# Side-chain changes in a nanobody modelled against a Bacteroidota ABM domain-containing protein

The starting design is a 117-residue nanobody (VHH) set against an ABM domain-containing protein from Bacteroidota. All structures and reported effects on binding come from computation, not experiment.

Target sequence: MVIEYIRYQVELSGREAFLAAYTQAAAQLDASPYCLTYQLSECLEEAGQFILRIEWTSAGEHLDGFRKSDLFPAFFAHVKGFFTSIQEMRHYQFIPLHGKKEPAA

Starting nanobody: QVQLQESGGGLVQPGGSLRLSCAASGSISSFFAMGWYRQAPGKQRELVAAILSSDLIHYADSVKGRFTISRDNAKNTVYLQMNSLKPEDTAVYYCTARRRNSRFEYWGQGTQVTVSS

Numbering is sequential along each chain and follows no antibody scheme. The nanobody's CDR2 covers a largely helical patch of the target: Ala50, Leu52, Leu56 and His58 all rest on target Phe83. Beside it, framework residues Leu47 and Asp61 meet target Thr84 and Lys80, respectively. Phe32 of CDR1 lies along target Ile86 to Met89, where a loop runs into a strand. CDR3 hydrogen-bonds to this region and reaches target Arg7, Gln9 and Glu46.

Each step mutates the nanobody and is compared with the running best, initially the starting design.

## Step 1. Leu52Phe

Leu52, in CDR2, packs against target Phe83. Should Leu52Phe be made, recognition of the target is predicted to deteriorate. The variant has no reliable placement, so its contacts are unknown. A rigid ring may fit this space less readily than leucine does.

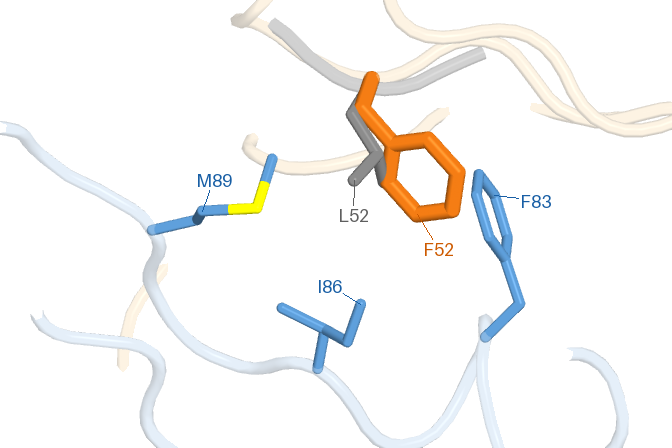
Leu52Phe, laid onto the earlier design's pose, is shown with target Phe83, Ile86 and Met89, with the old side chain gray, the new one orange and target residues blue. The close-ups each come from a single predicted structure, whose polar contacts are dashed; only those that persist from model to model count as bonds in the text.

## Step 2. His58Asn

His58, in CDR2, lies against target Phe76, Lys80 and Phe83. What His58Asn does to predicted binding is improve it greatly, and the variant becomes the running best.

Asparagine keeps that packing and adds a hydrogen bond to the backbone of target Lys80. The nanobody's Tyr59 gains a backbone hydrogen bond to the same lysine, while Leu52 reaches target Ile86 and Asn101 packs on target Glu88. The compact amide probably lets CDR2 settle more snugly while satisfying an exposed backbone group.

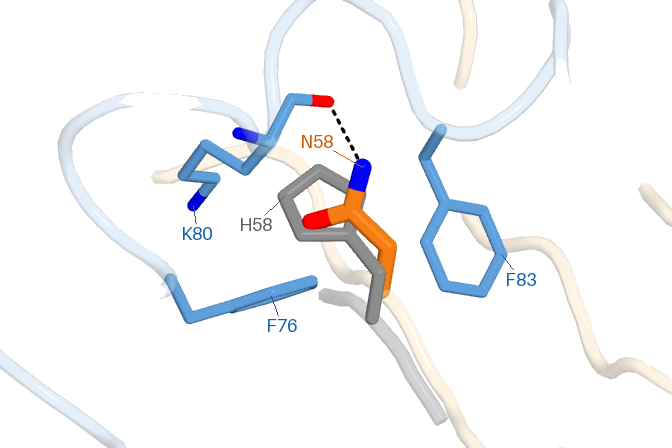
His58Asn is shown with target Phe76, Lys80 and Phe83.

## Step 3. Leu56Ile

Leu56, in CDR2, touches target Phe72, Phe83 and Met89. For the Leu56Ile variant, predicted affinity falls. Isoleucine contacts target Arg67 but loses Phe72, and the nanobody's Phe32 picks up target Met89. Branching closer to the backbone may leave isoleucine poorly shaped to reach Phe72.

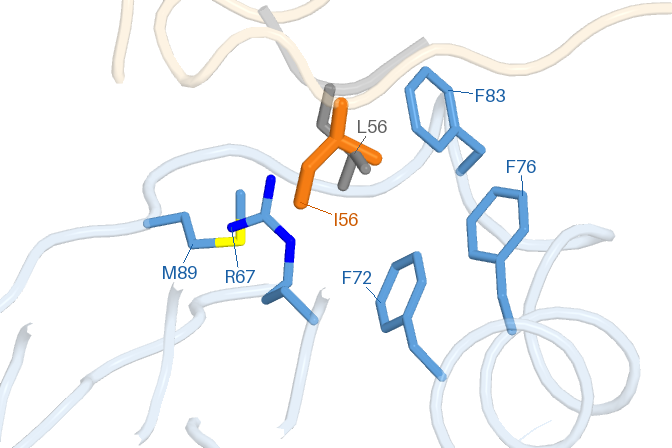
Leu56Ile is shown with target Arg67, Phe72, Phe76, Phe83 and Met89.

## Step 4. Leu56Ser and Asn101Lys

Leu56 occupies the hydrophobic patch just described. Asn101, in CDR3, hydrogen-bonds to target Arg7 and Glu88 and pairs backbone to backbone with Gln87. Should both mutations be made, recognition is expected to deteriorate sharply, and no dependable complex emerges. Serine would strip away nonpolar surface, and lysine would put positive charge near target Arg7; either could be responsible.

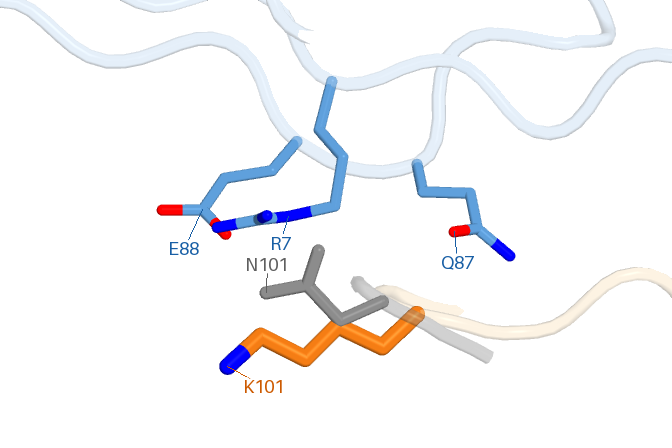
Asn101Lys is shown with target Arg7, Gln87 and Glu88.

## Step 5. Leu52Phe with Asn58 in place

Leu52 now contacts target Ile86 as well as Phe83. What Leu52Phe does to modelled binding here is reduce it greatly, again leaving the placement uncertain. Asn58 apparently does nothing to make the ring easier to accommodate.

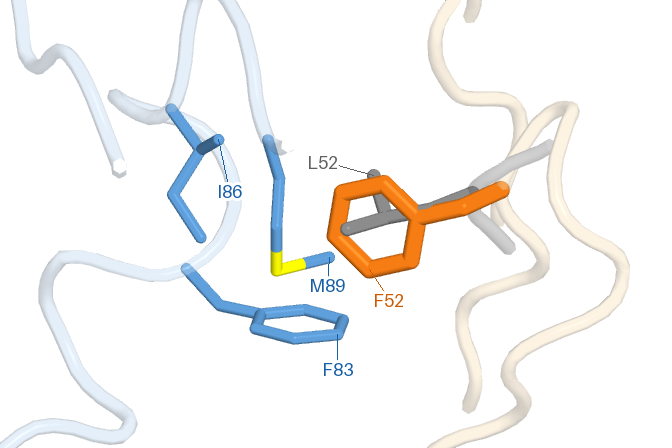
Leu52Phe is shown with target Phe83, Ile86 and Met89.

## Step 6. Leu56Pro and Arg98Ile

Leu56 packs against target Phe72, Phe83 and Met89, while Arg98, in CDR3, hydrogen-bonds to the backbone of target Thr84 and Ile86. For this double variant, predicted affinity falls steeply, and its position on the target is unresolved. An isoleucine side chain cannot donate hydrogen bonds, and proline constrains the loop, but their contributions cannot be separated.

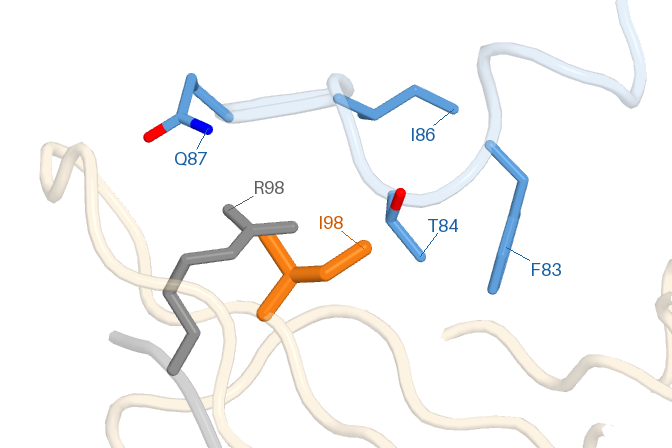
Arg98Ile is shown with target Phe83, Thr84, Ile86 and Gln87.

## Step 7. Ser53Asp

Ser53, in CDR2, has no persistent contact with the target. Should Ser53Asp be made, recognition is predicted to improve, and the mutation is carried forward.

Aspartate forms a salt bridge with target Arg90. The nanobody's Arg100 stops packing against that arginine, and Leu52 gains target Met89. The benefit plausibly comes from giving Arg90 an opposite charge where it previously lay against a like one.

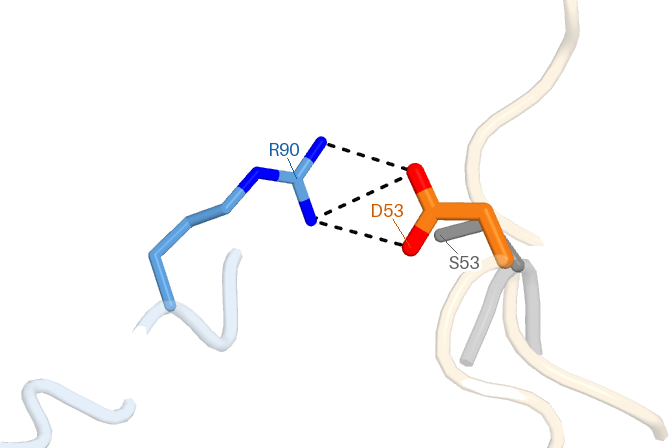
Ser53Asp is shown with target Arg90.

## Step 8. Phe32Ser and Leu52Met

Phe32 covers target Ile86 to Met89, and Leu52 touches target Phe83, Ile86 and Met89. What the pair of mutations does to predicted binding is reduce it severely, with no trustworthy model of the interface. Losing the ring would leave much of the strand uncovered, although methionine may share the cost.

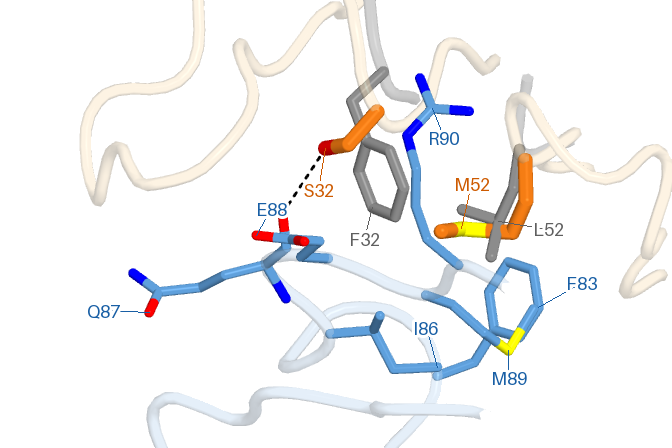
Phe32Ser and Leu52Met are shown with target Phe83 and Ile86 through Arg90.

## Step 9. Ala33Ile and Asn101Leu

Ala33, in CDR1, makes no steady contact. Asn101 pairs with the backbone of target Gln87 and both packs against and hydrogen-bonds to Glu88. For this variant, predicted affinity rises, and both mutations enter the running best.

Ile33 packs against target Phe83 and Thr84. Leu101 gives up the side-chain hydrogen bond but retains the backbone pairing and the packing on Glu88, while Leu52 loses target Ile86. Added nonpolar contact is a reasonable explanation, though neither mutation can be credited alone.

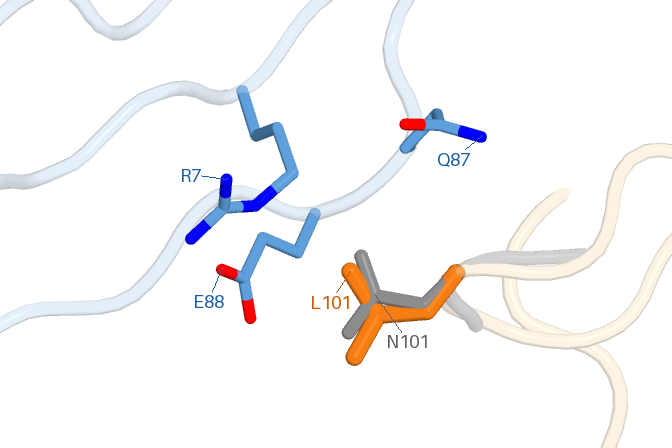
Asn101Leu is shown with target Arg7, Gln87 and Glu88.

## Step 10. Leu56Pro

Leu56 at this point touches target Arg67, Phe72, Phe83 and Met89. Should Leu56Pro be made alone, recognition is expected to deteriorate. Proline loses Phe72 and keeps the rest, and a new salt bridge from the nanobody's Asp55 to target Arg67 does not compensate. As with isoleucine, the result suggests that reaching Phe72 matters.

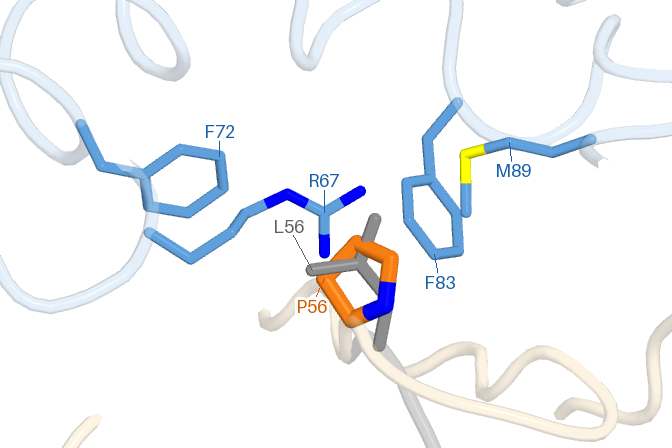
Leu56Pro is shown with target Arg67, Phe72, Phe83 and Met89.

## Step 11. Phe32Arg and Asn58Gln

Phe32 rests on target Ile86, Gln87 and Glu88. Asn58 packs against target Phe76, Lys80 and Phe83 and bonds to the Lys80 backbone. What these mutations do to computed binding is reduce it greatly.

Arg32 hydrogen-bonds to the backbone of target Gln87, but leaves Ile86 and brings positive charge close to Arg90. Gln58 keeps its hydrogen bond but no longer packs on target Lys80, and the bond from Tyr59 disappears. Charge repulsion and a looser CDR2 fit may both contribute.

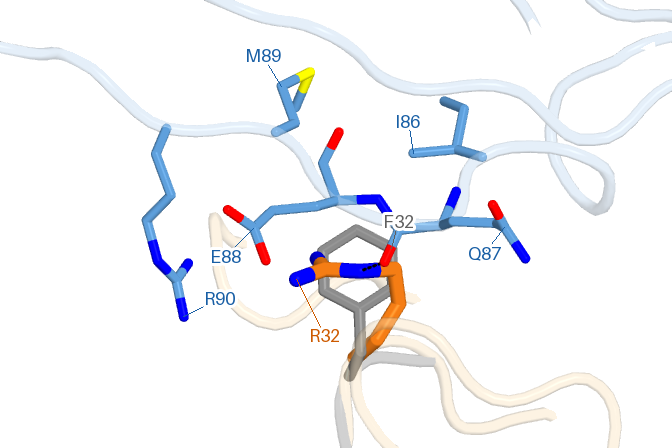
Phe32Arg is shown with target Ile86, Gln87, Glu88, Met89 and Arg90.

## Step 12. Leu52Phe and Ile57Val

Leu52 contacts target Phe83 and Met89, whereas Ile57, also in CDR2, only grazes target Phe76 and Phe83. For this variant, predicted affinity falls. Phe52 adds target Ile86, Phe32 reaches target Arg90, and Val57 remains peripheral. These contacts do not explain the decline, though it agrees with the earlier results for Phe52 alone.

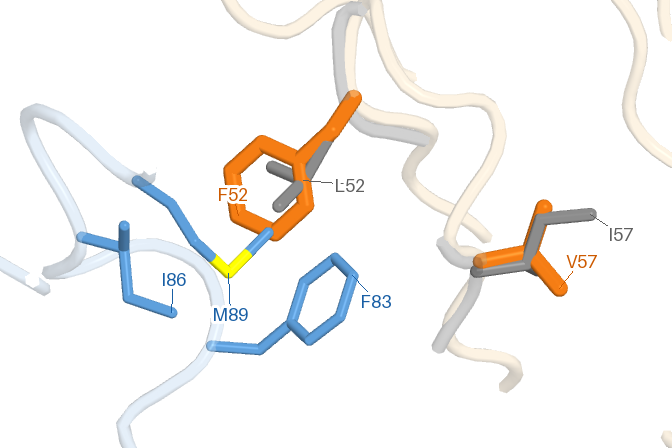
Leu52Phe and Ile57Val are shown with target Phe83, Ile86 and Met89.

## Step 13. Tyr59His

Tyr59, in CDR2, meets target Lys80 through a backbone hydrogen bond. Should Tyr59His be made, recognition is predicted to continue essentially unaltered, and tyrosine is retained. Histidine preserves the bond, as is reasonable for a contact that does not use the residue's side chain.

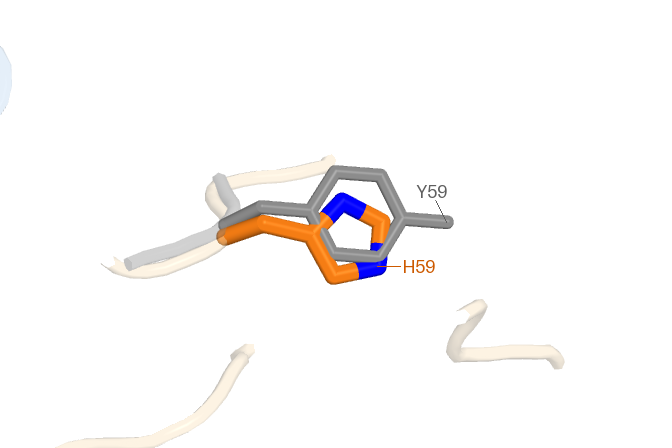
Tyr59His is shown with no target residue close enough to be drawn.

## Step 14. Phe32Arg and Arg103Phe

Phe32 lies along target Ile86 to Glu88. Arg103, in CDR3, packs against and hydrogen-bonds to target Gln9 and forms a salt bridge with Glu46. What this combination does to predicted binding is reduce it drastically, and the variant cannot be positioned reliably. Phenylalanine cannot replace those polar bonds, and Arg32 may again approach target Arg90; the effects are not separable.

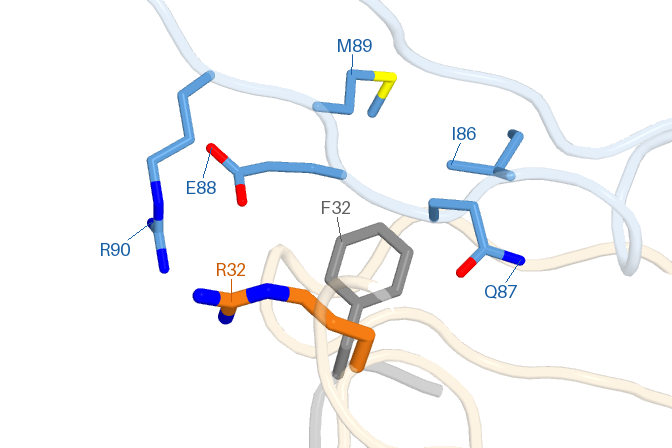
Phe32Arg is shown with target Ile86, Gln87, Glu88, Met89 and Arg90.

## Step 15. Arg98Trp and Arg103Leu

Arg98 bonds to the backbone of target Thr84 and Ile86, and Arg103 engages target Gln9 and Glu46. For the double variant, modelled affinity falls steeply, with no credible binding arrangement. Hydrophobic replacements probably leave these polar target groups poorly partnered, though neither arginine's share is established.

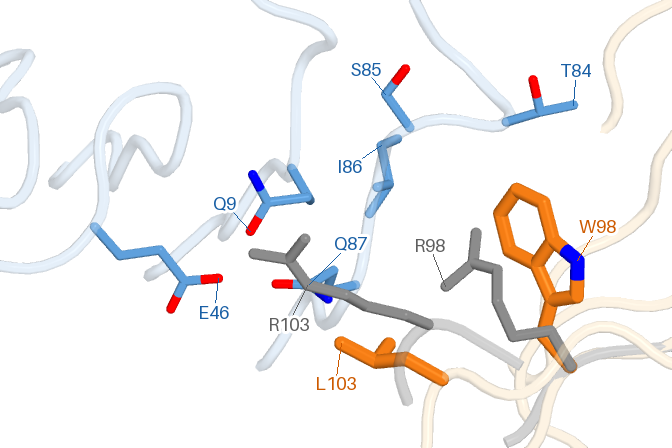
Arg98Trp and Arg103Leu, laid onto the earlier design's pose, are shown with target Gln9, Glu46 and Thr84 through Gln87.

## Step 16. Ile33Phe

Ile33 packs against target Phe83 and Thr84. Should Ile33Phe be made, recognition is expected to stay about the same, so isoleucine remains. The ring touches the same residues, while Phe32 regains target Met89 and Leu52 regains target Ile86. This position seems to accept either hydrophobic shape.

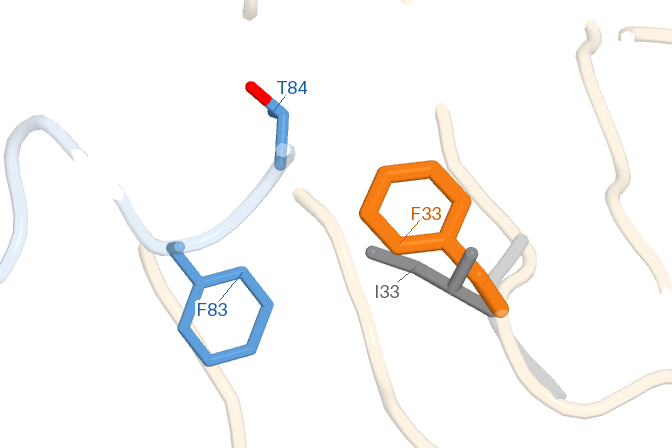
Ile33Phe is shown with target Phe83 and Thr84.

## Step 17. Leu101Ser and Ser102Gln

Leu101 pairs with the backbone of target Gln87 and packs against Glu88; its CDR3 neighbor Ser102 only brushes target Gln87. What the two mutations do to predicted binding is reduce it.

Ser101 keeps the pairing and hydrogen-bonds to target Arg7, but stops packing on Glu88. Gln102 stays marginal. Salt bridges from Asp53 to target Arg90 and from Arg100 to target Glu88 also vanish, suggesting that the new hydrogen bond cannot offset wider loosening along the strand.

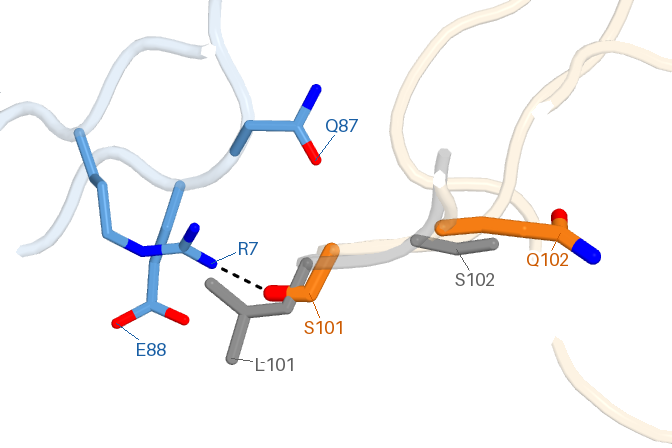
Leu101Ser and Ser102Gln are shown with target Arg7, Gln87 and Glu88.

## Step 18. Leu52Met

Leu52 rests against target Phe83 and Met89. For the Leu52Met variant, predicted affinity falls. Methionine adds target Ile86, but Ile33 loses target Phe83, the Asp53 and Arg100 salt bridges break, and Arg100 returns against target Arg90. Like phenylalanine, methionine may fit less well among its neighbors despite reaching further.

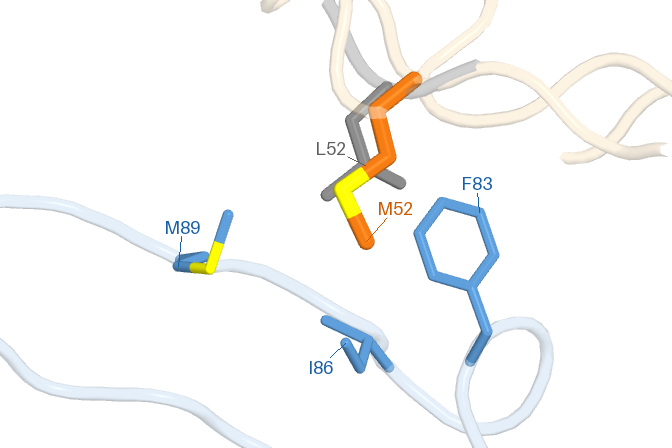
Leu52Met is shown with target Phe83, Ile86 and Met89.

## The final design and what the target favors

The best design overall is that of step 9, carrying Ala33Ile, Ser53Asp, His58Asn and Asn101Leu. It is predicted to bind far better than the start, and its interface is modelled with confidence.

Final nanobody: QVQLQESGGGLVQPGGSLRLSCAASGSISSFFIMGWYRQAPGKQRELVAAILDSDLINYADSVKGRFTISRDNAKNTVYLQMNSLKPEDTAVYYCTARRRLSRFEYWGQGTQVTVSS

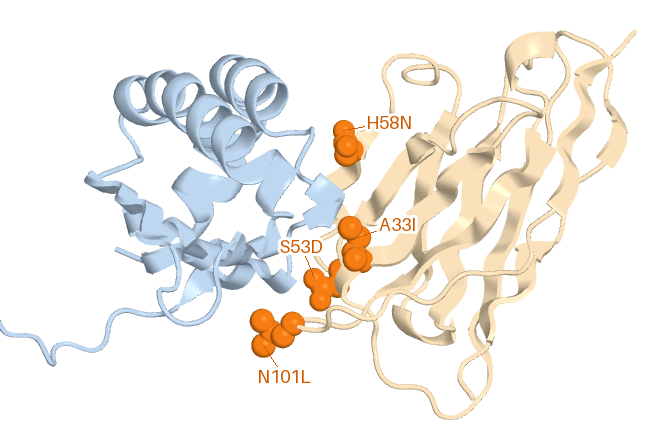
The final complex is shown with the target pale blue, the nanobody pale orange and side chains that differ from the start as orange spheres.

The predictions favor a closely fitted hydrophobic surface around target Phe83. Leucine is preferred at nanobody positions 52 and 56, the latter reaching target Phe72, while position 33 accepts isoleucine or phenylalanine. Beside this core, a short amide at 58 suits the backbone of target Lys80, which is also engaged by the nanobody's Asp61 and the backbone of residue 59.

Along the target strand, the favored design has an aromatic ring at 32, an acid at 53 for target Arg90, and Leu101 packed against target Glu88 while pairing with the Gln87 backbone. It keeps Arg98 for the backbone of target Thr84 and Ile86, and Arg103 for target Gln9 and Glu46. Support for positions 32, 98, 101 and 103 comes only from paired mutations and is therefore less direct.

The predictions disfavor phenylalanine or methionine at 52 and replacements at 56 that lose target Phe72. More tentatively, they argue against added positive charge near target Arg90 and against exchanging Arg98 or Arg103 for hydrophobic residues.